Q: Here are the two sequences, with the target first.
Target, an alpha-L-rhamnosidase C-terminal domain-containing protein from Roseburia: MDCAAGILVNDGKIVIAPQPDQRLGYLHTSYDSPYGKITSGWKYEKNRIVYTFEIPANMTATVRLEGCGPETLKSGSYERVVSL
Starting binder, an 80-residue minibinder: GSSSSGPFVTITTEFEIKGKYEIEFIIELTKNGEISVAIKLTPLKPLSKEEIKEALEIAEERMEKEEKQFEEIAKALKSQ

Predicted structure:
């Protein structure tokens, strides 16, 4: 139960666990370190939430979206759409 | 010239409190353990006292979560 506002780096692994909040229209977080830049964002649309992620080279991330099982992603840029 | 001789880790979070505020906060950690926080609130419209109070409570809640996560990240980086 360590869902924070987007990005957690622990034990050499990245966990991205955004917590969408209906009081907010959108949220975007950028974690910029000497080891790379990690981003996580979400935006409410009419009947869906659009998530975006950037995972730096040579790293992997576990992404936990509400209503979805966890997913492991390698480096890259990603978009996920979840219906409301 | 070098543009990144300052902070070791920077977390930038931008969000909207729907139709009321845009919030931006920046948390920076140096290798010497110095932490700085900057917050900018931009009203999107004139707001009542009640709306302002509600927006500040939401912002405080989000900042508290980010600060807790930031401490975990900083600890992990220092223990490399």
């Amino acid at each position: 139960m360590d869902c924070a506002a987007g990005i957690l780096v622990n034990d050499g692994k990245i966990v991205i666990a955004p917590q969408p909040d209906q009081r907010l229209g959108y949220l975007h977080t950028s974690y910029d370190s000497p080891y790379g830049k990690i981003t996580s964002g979400w935006k409410y649309e009419k009947n869906r939430i659009v998530y975006t992620f950037e995972i730096p080279a040579n790293m992997t991330a576990t992404v936990r979206l509400e209503g979805c099982g966890p997913e492991t992603l390698k480096s890259g840029s990603y978009e996920r759409v979840v219906s409301l | 010239g070098s543009s990144s001789s300052g902070p070791f880790v920077t977390i930038t979070t931008e969000f909207e409190i729907k139709g009321k505020y845009e919030i931006e906060f920046i948390i920076e950690l140096t290798k010497n353990g110095e932490i700085s926080v900057a917050i900018k609130l931009t009203p999107l419209k004139p707001l009542s006292k009640e709306e302002i109070k509600e927006a500040l409570e939401i912002a405080e809640e989000r900042m508290e979560k980010e600060e807790k996560q930031f401490e975990e990240i900083a600890k992990a980086l220092k223990s490399q």
Where does the binder sit?

A: The structures and outcomes here are computed, not measured: each mutation's effect is inferred from how favorable a structure prediction model finds the interface. In the starting model, the binder's first strand, residues 8 to 17, pairs with the target strand running from Gly25 to Asp32. Binder residues 10, 12, 14 and 16 make backbone hydrogen bonds to it, while Phe8, Val9, Ile11, Thr13 and Phe15 touch target side chains. The binder's long helix covers the target's first residues and the short strand Ile7 to Val9. This design is the first baseline.

Q: The first candidate has arginine in place of Phe8, phenylalanine in place of Ile11, histidine in place of Phe15 and tyrosine in place of Glu72. Please let me know whether this tends to improve or spoil binding to the target.

A: It is predicted to spoil it, by a large margin, so the baseline stays. There, binder Phe8 rests on target Pro34, Ile11 on Tyr31 and Phe15 on Leu24 and Leu27, while Glu72 only grazes Leu8. The model cannot place the mutated binder reliably, so no new contacts can be read. Putting charged or polar side chains where Phe8 and Phe15 meet nonpolar residues probably hurts, but the four mutations are not separated.

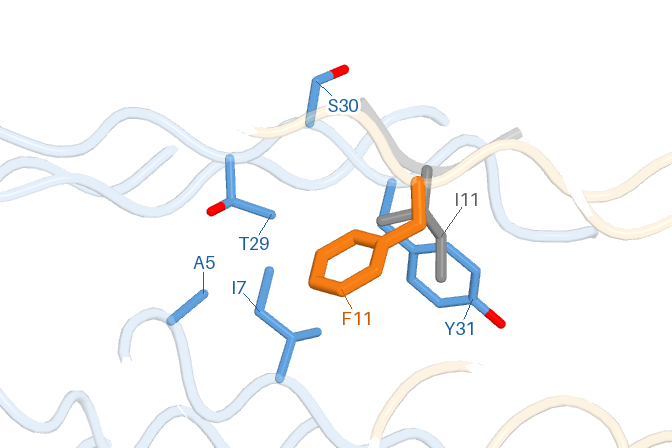
Phenylalanine in place of binder Ile11 (old side chain gray, new one orange) near target Thr29, Ser30 and Tyr31 (blue). Each close-up shows one of several predicted models, with close polar atoms joined by dashes; some don't hold up in repeat predictions, and the text doesn't count them.

Q: Next come tryptophan in place of Phe8, proline in place of Phe15, lysine in place of Glu16 and threonine in place of Ile58. Explain what this set does to the binding of the binder.

A: It is predicted to impair binding severely, and the baseline stays. Glu16 pairs through its backbone with target Gly25 and Tyr26 and lies against Tyr26; Ile58, on the helix, touches Arg23. Again the model finds no trustworthy placement. Proline fits poorly within a paired strand, which may be part of the trouble, though any of the four could contribute.

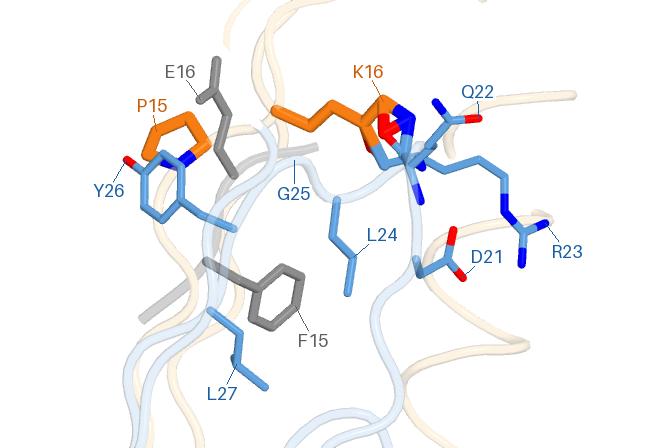
Proline in place of binder Phe15 and lysine in place of Glu16, near target Leu24, Gly25, Tyr26 and Leu27.

Q: True or false: relative to the baseline, tyrosine in place of Phe8 together with valine in place of Ala76 would favor binding to the target.

A: False; binding is predicted to be about the same, and the baseline is kept. Tyr8 still rests on target Pro34, as Phe8 does. On the helix, Val76 grazes Val9, Asn10 and Asp11, where Ala76 grazes only Val9. Tyrosine keeps an aromatic ring at position 8, which probably explains why so little changes there.

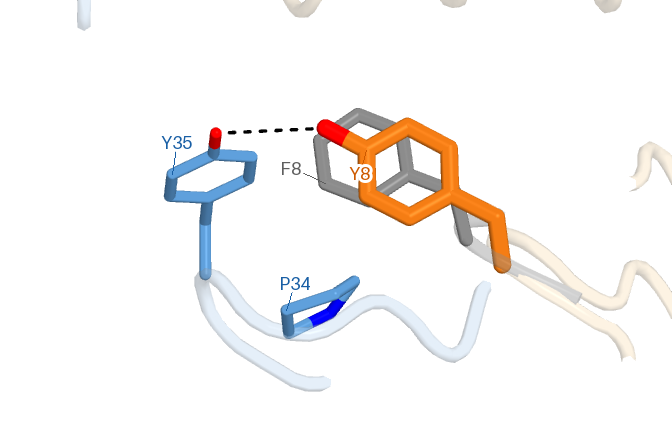
Tyrosine in place of binder Phe8, near target Pro34 and Tyr35.

Q: How does binding shift, if at all, with aspartate in place of Glu14, glutamine in place of Glu16, arginine in place of Glu66 and phenylalanine in place of Gln80?

A: It is predicted to shift downward, so the baseline stays. Positions 14 and 16 keep their backbone hydrogen bonds, to target His28 and to Gly25 and Tyr26, and Gln16 still touches Tyr26. On the helix, Glu66 lies against Ala5, whereas Arg66 makes only slight contact with Ala4 and Ala5. Residue 80 has no steady target contact either way, and Lys18 gains one with Leu24. That looser helix contact may matter, but the contacts do not settle the cause.

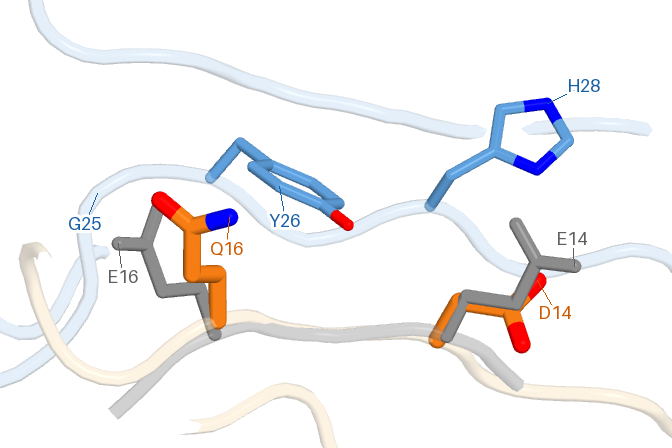
Aspartate in place of binder Glu14 and glutamine in place of Glu16, near target Gly25, Tyr26 and His28.

Q: Choose one label for leucine in place of Val9, valine in place of Ile17 and arginine in place of Gln69: beneficial, detrimental or neutral.

A: Beneficial, by prediction; all three mutations carry forward into a new baseline. Leu9 touches target Ser33 as well as Tyr31, which Val9 already reached. Val17 stays near Arg23 and Leu24, much like Ile17. On the helix, Gln69 gives up a side-chain hydrogen bond to the backbone of Ile7, but Arg69 forms a salt bridge with Asp2 and still touches Leu8. Those opposite charges plausibly help, even though Ile58 and Glu61 lose their contacts with Arg23. The three are not tested apart.

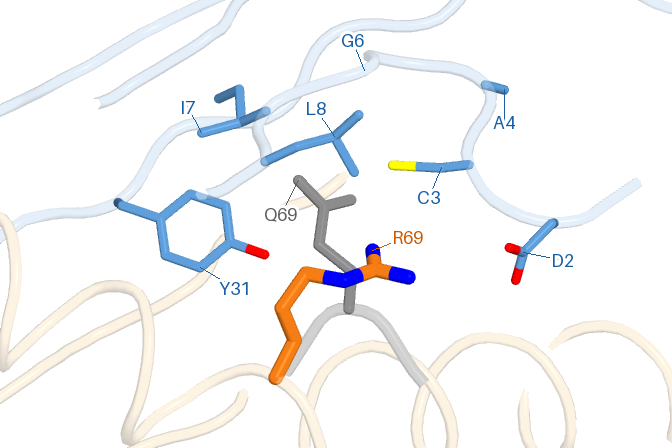
Arginine in place of binder Gln69, near target Asp2, Ile7 and Leu8.

Q: Now leucine in place of Glu22 and tyrosine in place of Leu77. Does this tend to improve or spoil binding?

A: It is predicted to spoil it, and the baseline stays. Glu22, on the binder's second strand, hydrogen-bonds to target Tyr26; Leu22 still touches Tyr26 but has no polar group in its side chain to keep that bond. At the helix's end, Leu77 touches Ile38 and Met59, while Tyr77 meets Tyr35 instead. Glu14 gains a hydrogen bond to Tyr26, yet Phe8, Glu72 and Ala76 each lose a contact. The lost bond at position 22 is a likely contributor, not a proven one.

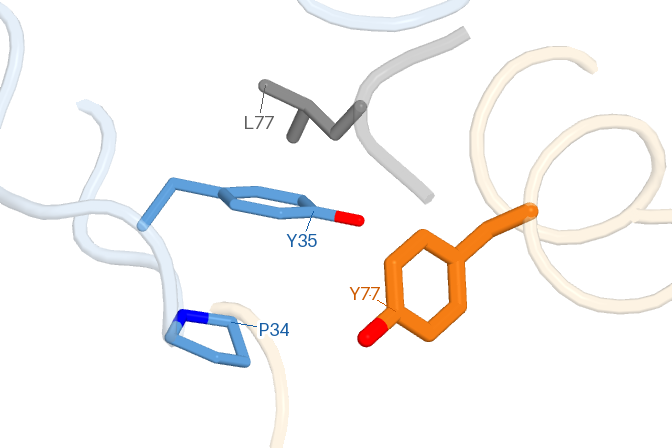
Tyrosine in place of binder Leu77, with the old binder laid onto the new pose, near target Pro34 and Tyr35.

Q: Explain what leucine in place of Phe15, leucine in place of Phe70 and histidine in place of Leu77 do to the binding of the binder.

A: Together they are predicted to impair it, so the baseline stays. Leu15 still touches target Leu24 and Leu27, as Phe15 does. On the helix, though, Phe70 loses its contact with Tyr31 when it becomes leucine, and His77 has no steady contact where Leu77 touches Ile38 and Met59. Losing nonpolar contact along the helix is a reasonable explanation, with the shares of the three unknown.

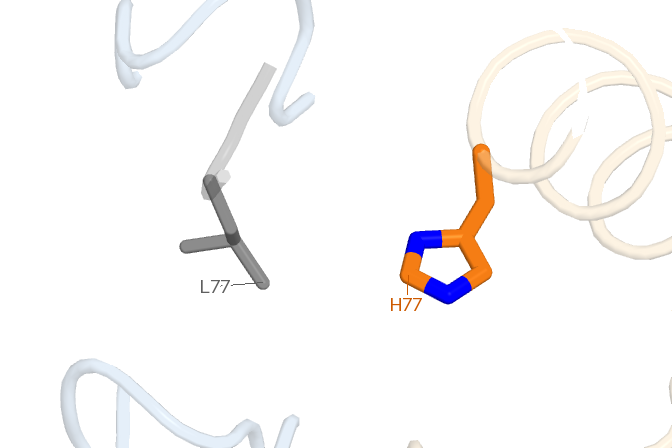
Histidine in place of binder Leu77, with the old binder laid onto the new pose and no target residue close enough to be drawn.

Q: True or false: relative to the baseline, serine in place of Val37 and lysine in place of Glu50 would favor binding to the target.

A: True, by prediction, and both carry forward into a new baseline. Neither position has steady target contact before or after. Elsewhere, Ile58 and Glu61 regain their contacts with target Arg23, and Arg62 meets Leu24, while Arg69, Glu72 and Ala76 each lose a contact. Why these distant mutations help is not clear from the contacts.

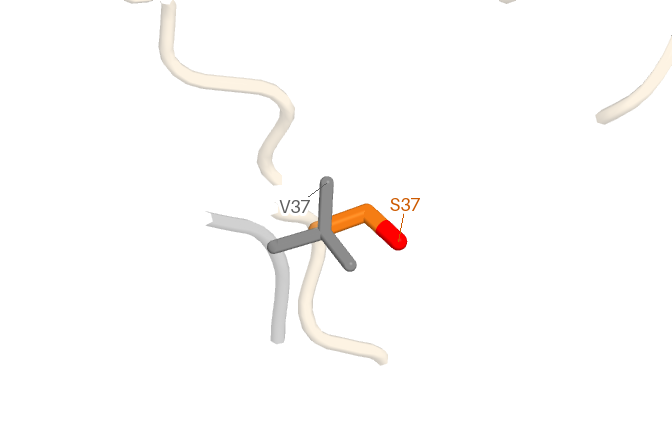
Serine in place of binder Val37, with no target residue close enough to be drawn.

Q: How does binding shift, if at all, with tyrosine in place of Thr12, serine in place of Thr13 and methionine in place of Glu16?

A: It is predicted to shift sharply downward; the baseline stays. Tyr12 keeps the backbone bond to target Ser30. Thr13 rests on Leu27, but Ser13 turns to Thr29, touching it and hydrogen-bonding to it. Met16 keeps its backbone bonds to Gly25 and Tyr26 but touches only Tyr26, where Glu16 lies against both. Lys18 also loses its backbone bond to Arg23. Serine's smaller side chain may cost the Leu27 contact, but the total loss cannot be assigned.

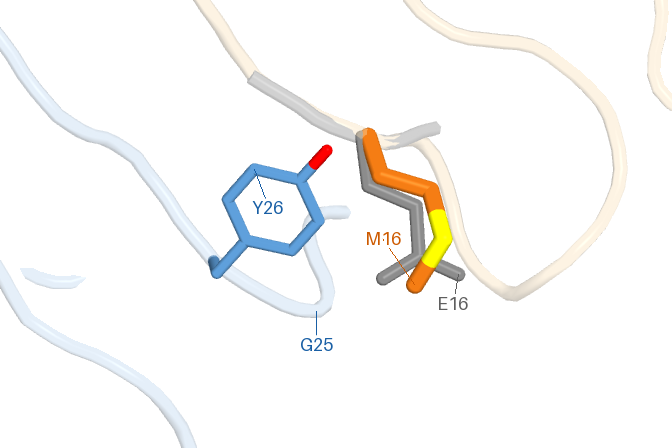
Methionine in place of binder Glu16, near target Gly25 and Tyr26.

Q: Choose one label for leucine in place of Phe15, glutamine in place of Glu16 and tyrosine in place of Glu22: beneficial, detrimental or neutral.

A: Detrimental, with a large predicted drop, so the baseline stays. Leu15 keeps both target leucines, and Gln16 keeps its backbone bonds but no longer touches Gly25. Glu22 hydrogen-bonds to target Tyr26, whereas Tyr22 only skims it. Glu61 also loses its salt bridge with Arg23. The missing bond from position 22 may contribute; Glu14's new hydrogen bond to Tyr26 does not make up the difference.

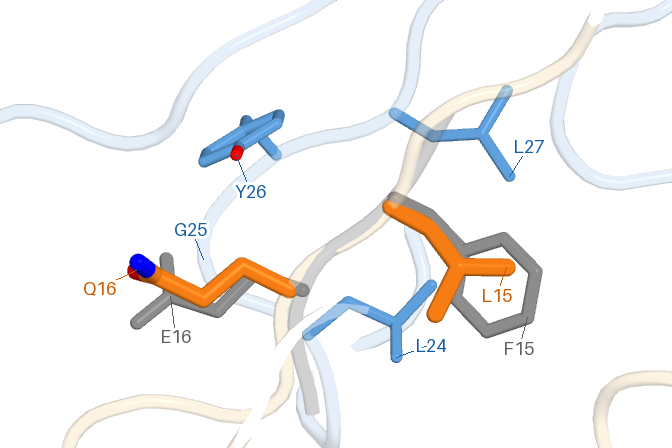
Leucine in place of binder Phe15 and glutamine in place of Glu16, near target Leu24, Gly25, Tyr26 and Leu27.

Q: Consider valine in place of Glu14, leucine in place of Glu22 and phenylalanine in place of Leu77. Does this tend to improve or spoil binding?

A: It is predicted to spoil it badly, and the baseline stays. Val14 keeps the backbone bond to target His28, so strand pairing there survives. Leu22 loses the hydrogen bond to Tyr26 and hardly meets it, and Phe77 loses the contact Leu77 makes with Leu8. Replacing two acidic side chains near Tyr26 with nonpolar ones is a plausible cause, though position 77 changes too.

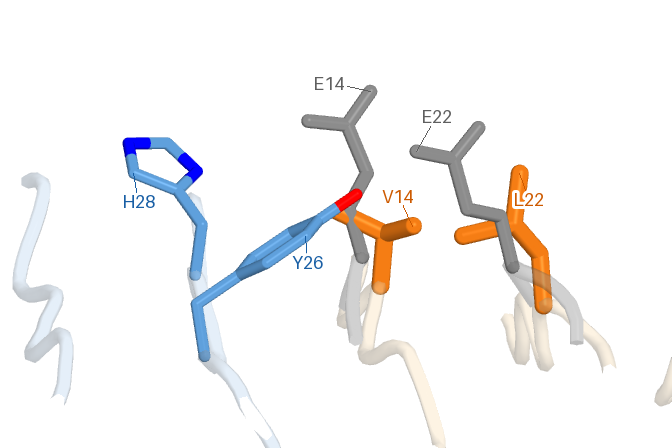
Valine in place of binder Glu14 and leucine in place of Glu22, near target Tyr26 and His28.

Q: Explain what leucine in place of Phe8, threonine in place of Ile11, aspartate in place of Glu16 and aspartate in place of Glu66 do to the binding of the binder.

A: They are predicted to impair it, so the baseline stays. Leu8 still rests on target Pro34 and Thr11 on Tyr31. Asp16 even adds side-chain hydrogen bonds to the backbone of Gly25 and Tyr26. Asp66 shifts from slight contact with Thr29 to slight contact with Cys3, while Lys18 loses its backbone bond to Arg23 and Arg62 its contact with Leu24. Smaller side chains at positions 8 and 11 may fill the site less well, but that is only a guess.

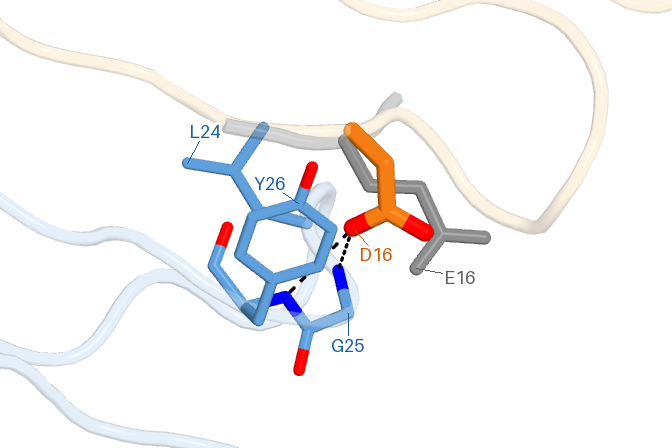
Aspartate in place of binder Glu16, near target Leu24, Gly25 and Tyr26.

Q: True or false: relative to the baseline, isoleucine in place of Phe15 and alanine in place of Glu22 would favor binding to the target.

A: False; they are predicted to disfavor it, and the baseline stays. Ile15 still touches target Leu24 and Leu27. Ala22 has no steady contact, so the hydrogen bond from Glu22 to Tyr26 is gone. Lys18 loses its backbone bond to Arg23, although Arg62 gains a hydrogen bond to the backbone of Ala4. Alanine's short, nonpolar side chain cannot replace glutamate's bond, a likely part of the loss.

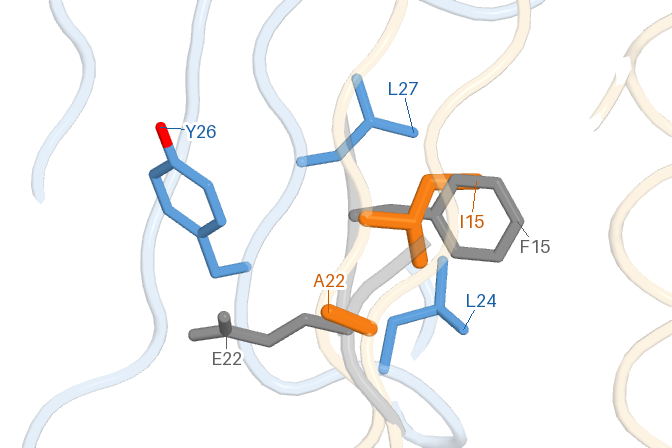
Isoleucine in place of binder Phe15 and alanine in place of Glu22, near target Leu24, Tyr26 and Leu27.

Q: How does binding shift, if at all, with threonine in place of Ile11, glutamate in place of Thr13 and tyrosine in place of Glu16?

A: It is predicted to shift far downward; the baseline stays. Before the change, Ile11 touches target Tyr31, Thr13 touches Leu27, and Glu16 pairs with Gly25 and Tyr26. Afterward the binder's placement is too uncertain to interpret. A charged glutamate facing Leu27 is a likely problem, but it is not isolated from the other two.

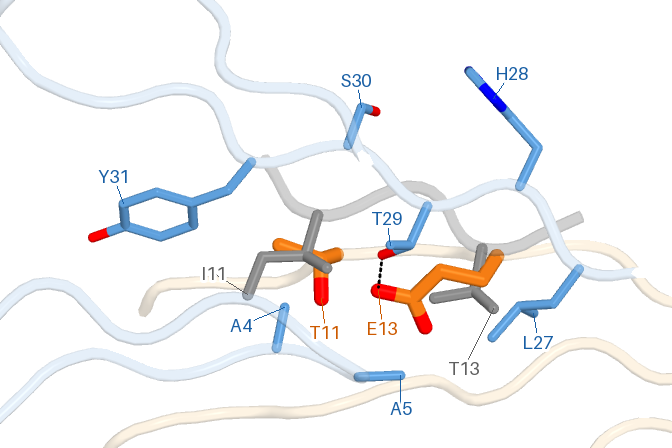
Threonine in place of binder Ile11 and glutamate in place of Thr13, near target Leu27, Thr29 and Tyr31.

Q: Choose one label for glutamine in place of Glu14, glutamate in place of Val17, asparagine in place of Lys18 and tryptophan in place of Ile58: beneficial, detrimental or neutral.

A: Detrimental, with a large predicted loss, and the baseline stays. Gln14 keeps its backbone bond to target His28. Glu17 gains a salt bridge with Arg23, and Trp58 touches Leu24 as well as Arg23. Against that, Asn18 loses the backbone bond to Arg23, and Glu61 loses its salt bridge with the same residue. The new charge pair may simply replace the old one, leaving little net gain.

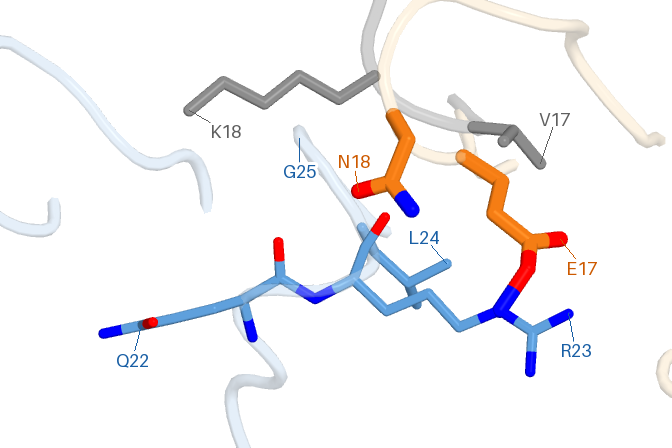
Glutamate in place of binder Val17 and asparagine in place of Lys18, near target Gln22, Arg23 and Leu24.

Q: Take phenylalanine in place of Leu9, glutamine in place of Glu16, phenylalanine in place of Ala76 and methionine in place of Gln80. Does this tend to improve or spoil binding?

A: It is predicted to spoil it, so the baseline stays, despite added contacts. Phe9 touches target Tyr31, Asp32 and Ser33, where Leu9 touches Ser33, and Phe76 newly reaches Val9 and Gly12. Gln16 keeps its backbone bonds, and Met80 has no steady contact. Meanwhile Ile58 and Glu61 let go of Arg23, and binder Arg62 ends up near that residue. Repulsion between the two arginines may offset the gains.

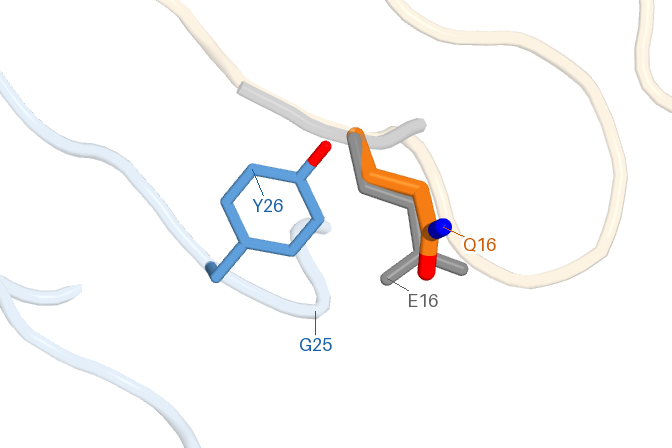
Glutamine in place of binder Glu16, near target Gly25 and Tyr26.

Q: Explain what glutamine in place of Ile11, arginine in place of Ile52, phenylalanine in place of Met63 and valine in place of Ile73 do to the binding of the binder.

A: Together they are predicted to enhance it, and all four carry forward. Gln11 touches target Thr29 as well as Tyr31, while Val73 keeps Ile73's contact with Tyr31. Positions 52 and 63 have no steady target contact. Glu14 gains a hydrogen bond to Tyr26, and Arg62 gains one to the backbone of Cys3, while Ile58 and Glu61 lose Arg23. Glutamine's polar side chain may suit the mixed surface of Thr29 and Tyr31, but the four are not separated.

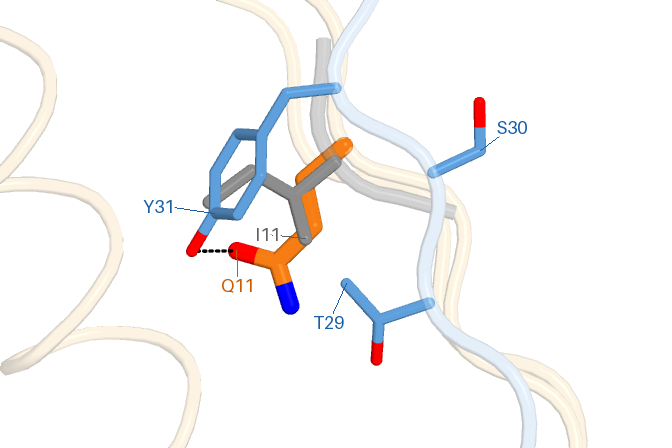
Glutamine in place of binder Ile11, near target Thr29, Ser30 and Tyr31.

Q: Which design is best overall, and how does it hold the target?

A: It is this last candidate, predicted to be far better than the starting design, with a confidently modelled interface.
Final binder: GSSSSGPFLTQTTEFEVKGKYEIEFIIELTKNGEISSAIKLTPLKPLSKKERKEALEIAEERFEKEEKRFEEVAKALKSQ
Its first strand keeps the backbone pairing with the target. On the helix, Lys65 forms a salt bridge with target Asp2, Arg62 and Arg69 hydrogen-bond to the backbone of Cys3 and Ile7, and Val73, Ala76 and Leu77 touch Tyr31, Val9 and Tyr35.

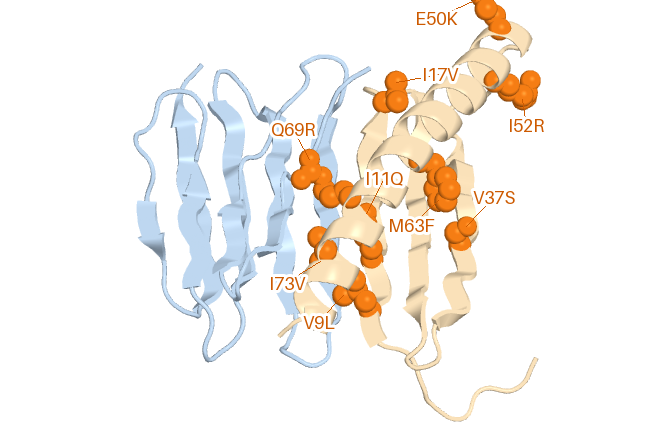
The whole final complex, with the target pale blue, the binder pale orange and side chains that differ from the start shown as orange spheres.

Q: So what does this target want from a binder?

A: The predictions favor a strand paired along target Gly25 to Asp32, but pairing alone is not enough: several weaker candidates keep it. Position 8 favors an aromatic residue against Pro34; phenylalanine and tyrosine look equivalent, while the sets with arginine, tryptophan or leucine fare worse. Position 15 favors phenylalanine against Leu24 and Leu27, since every set that replaces it loses ground, even when leucine or isoleucine keeps those contacts.

Glutamate looks worth keeping at positions 14, 16 and 22, around Tyr26 and its neighbors. Every set that changes one of them does worse, though always alongside other mutations. Threonine at 13 also looks safer than serine or glutamate. Leucine at 9 and glutamine at 11 sit in improved sets, whereas phenylalanine at either position appears only in weaker ones.

On the helix, positive side chains suit the stretch near Asp2 and Cys3, as Arg69, Arg62 and Lys65 suggest, and leucine at 77 outlasts tyrosine, histidine and phenylalanine. Contacts with Arg23 come and go even among improved designs, so they look helpful at most. What to avoid is charge facing Leu24 or Leu27, proline within the strand, and the assumption that more contacts mean tighter predicted binding.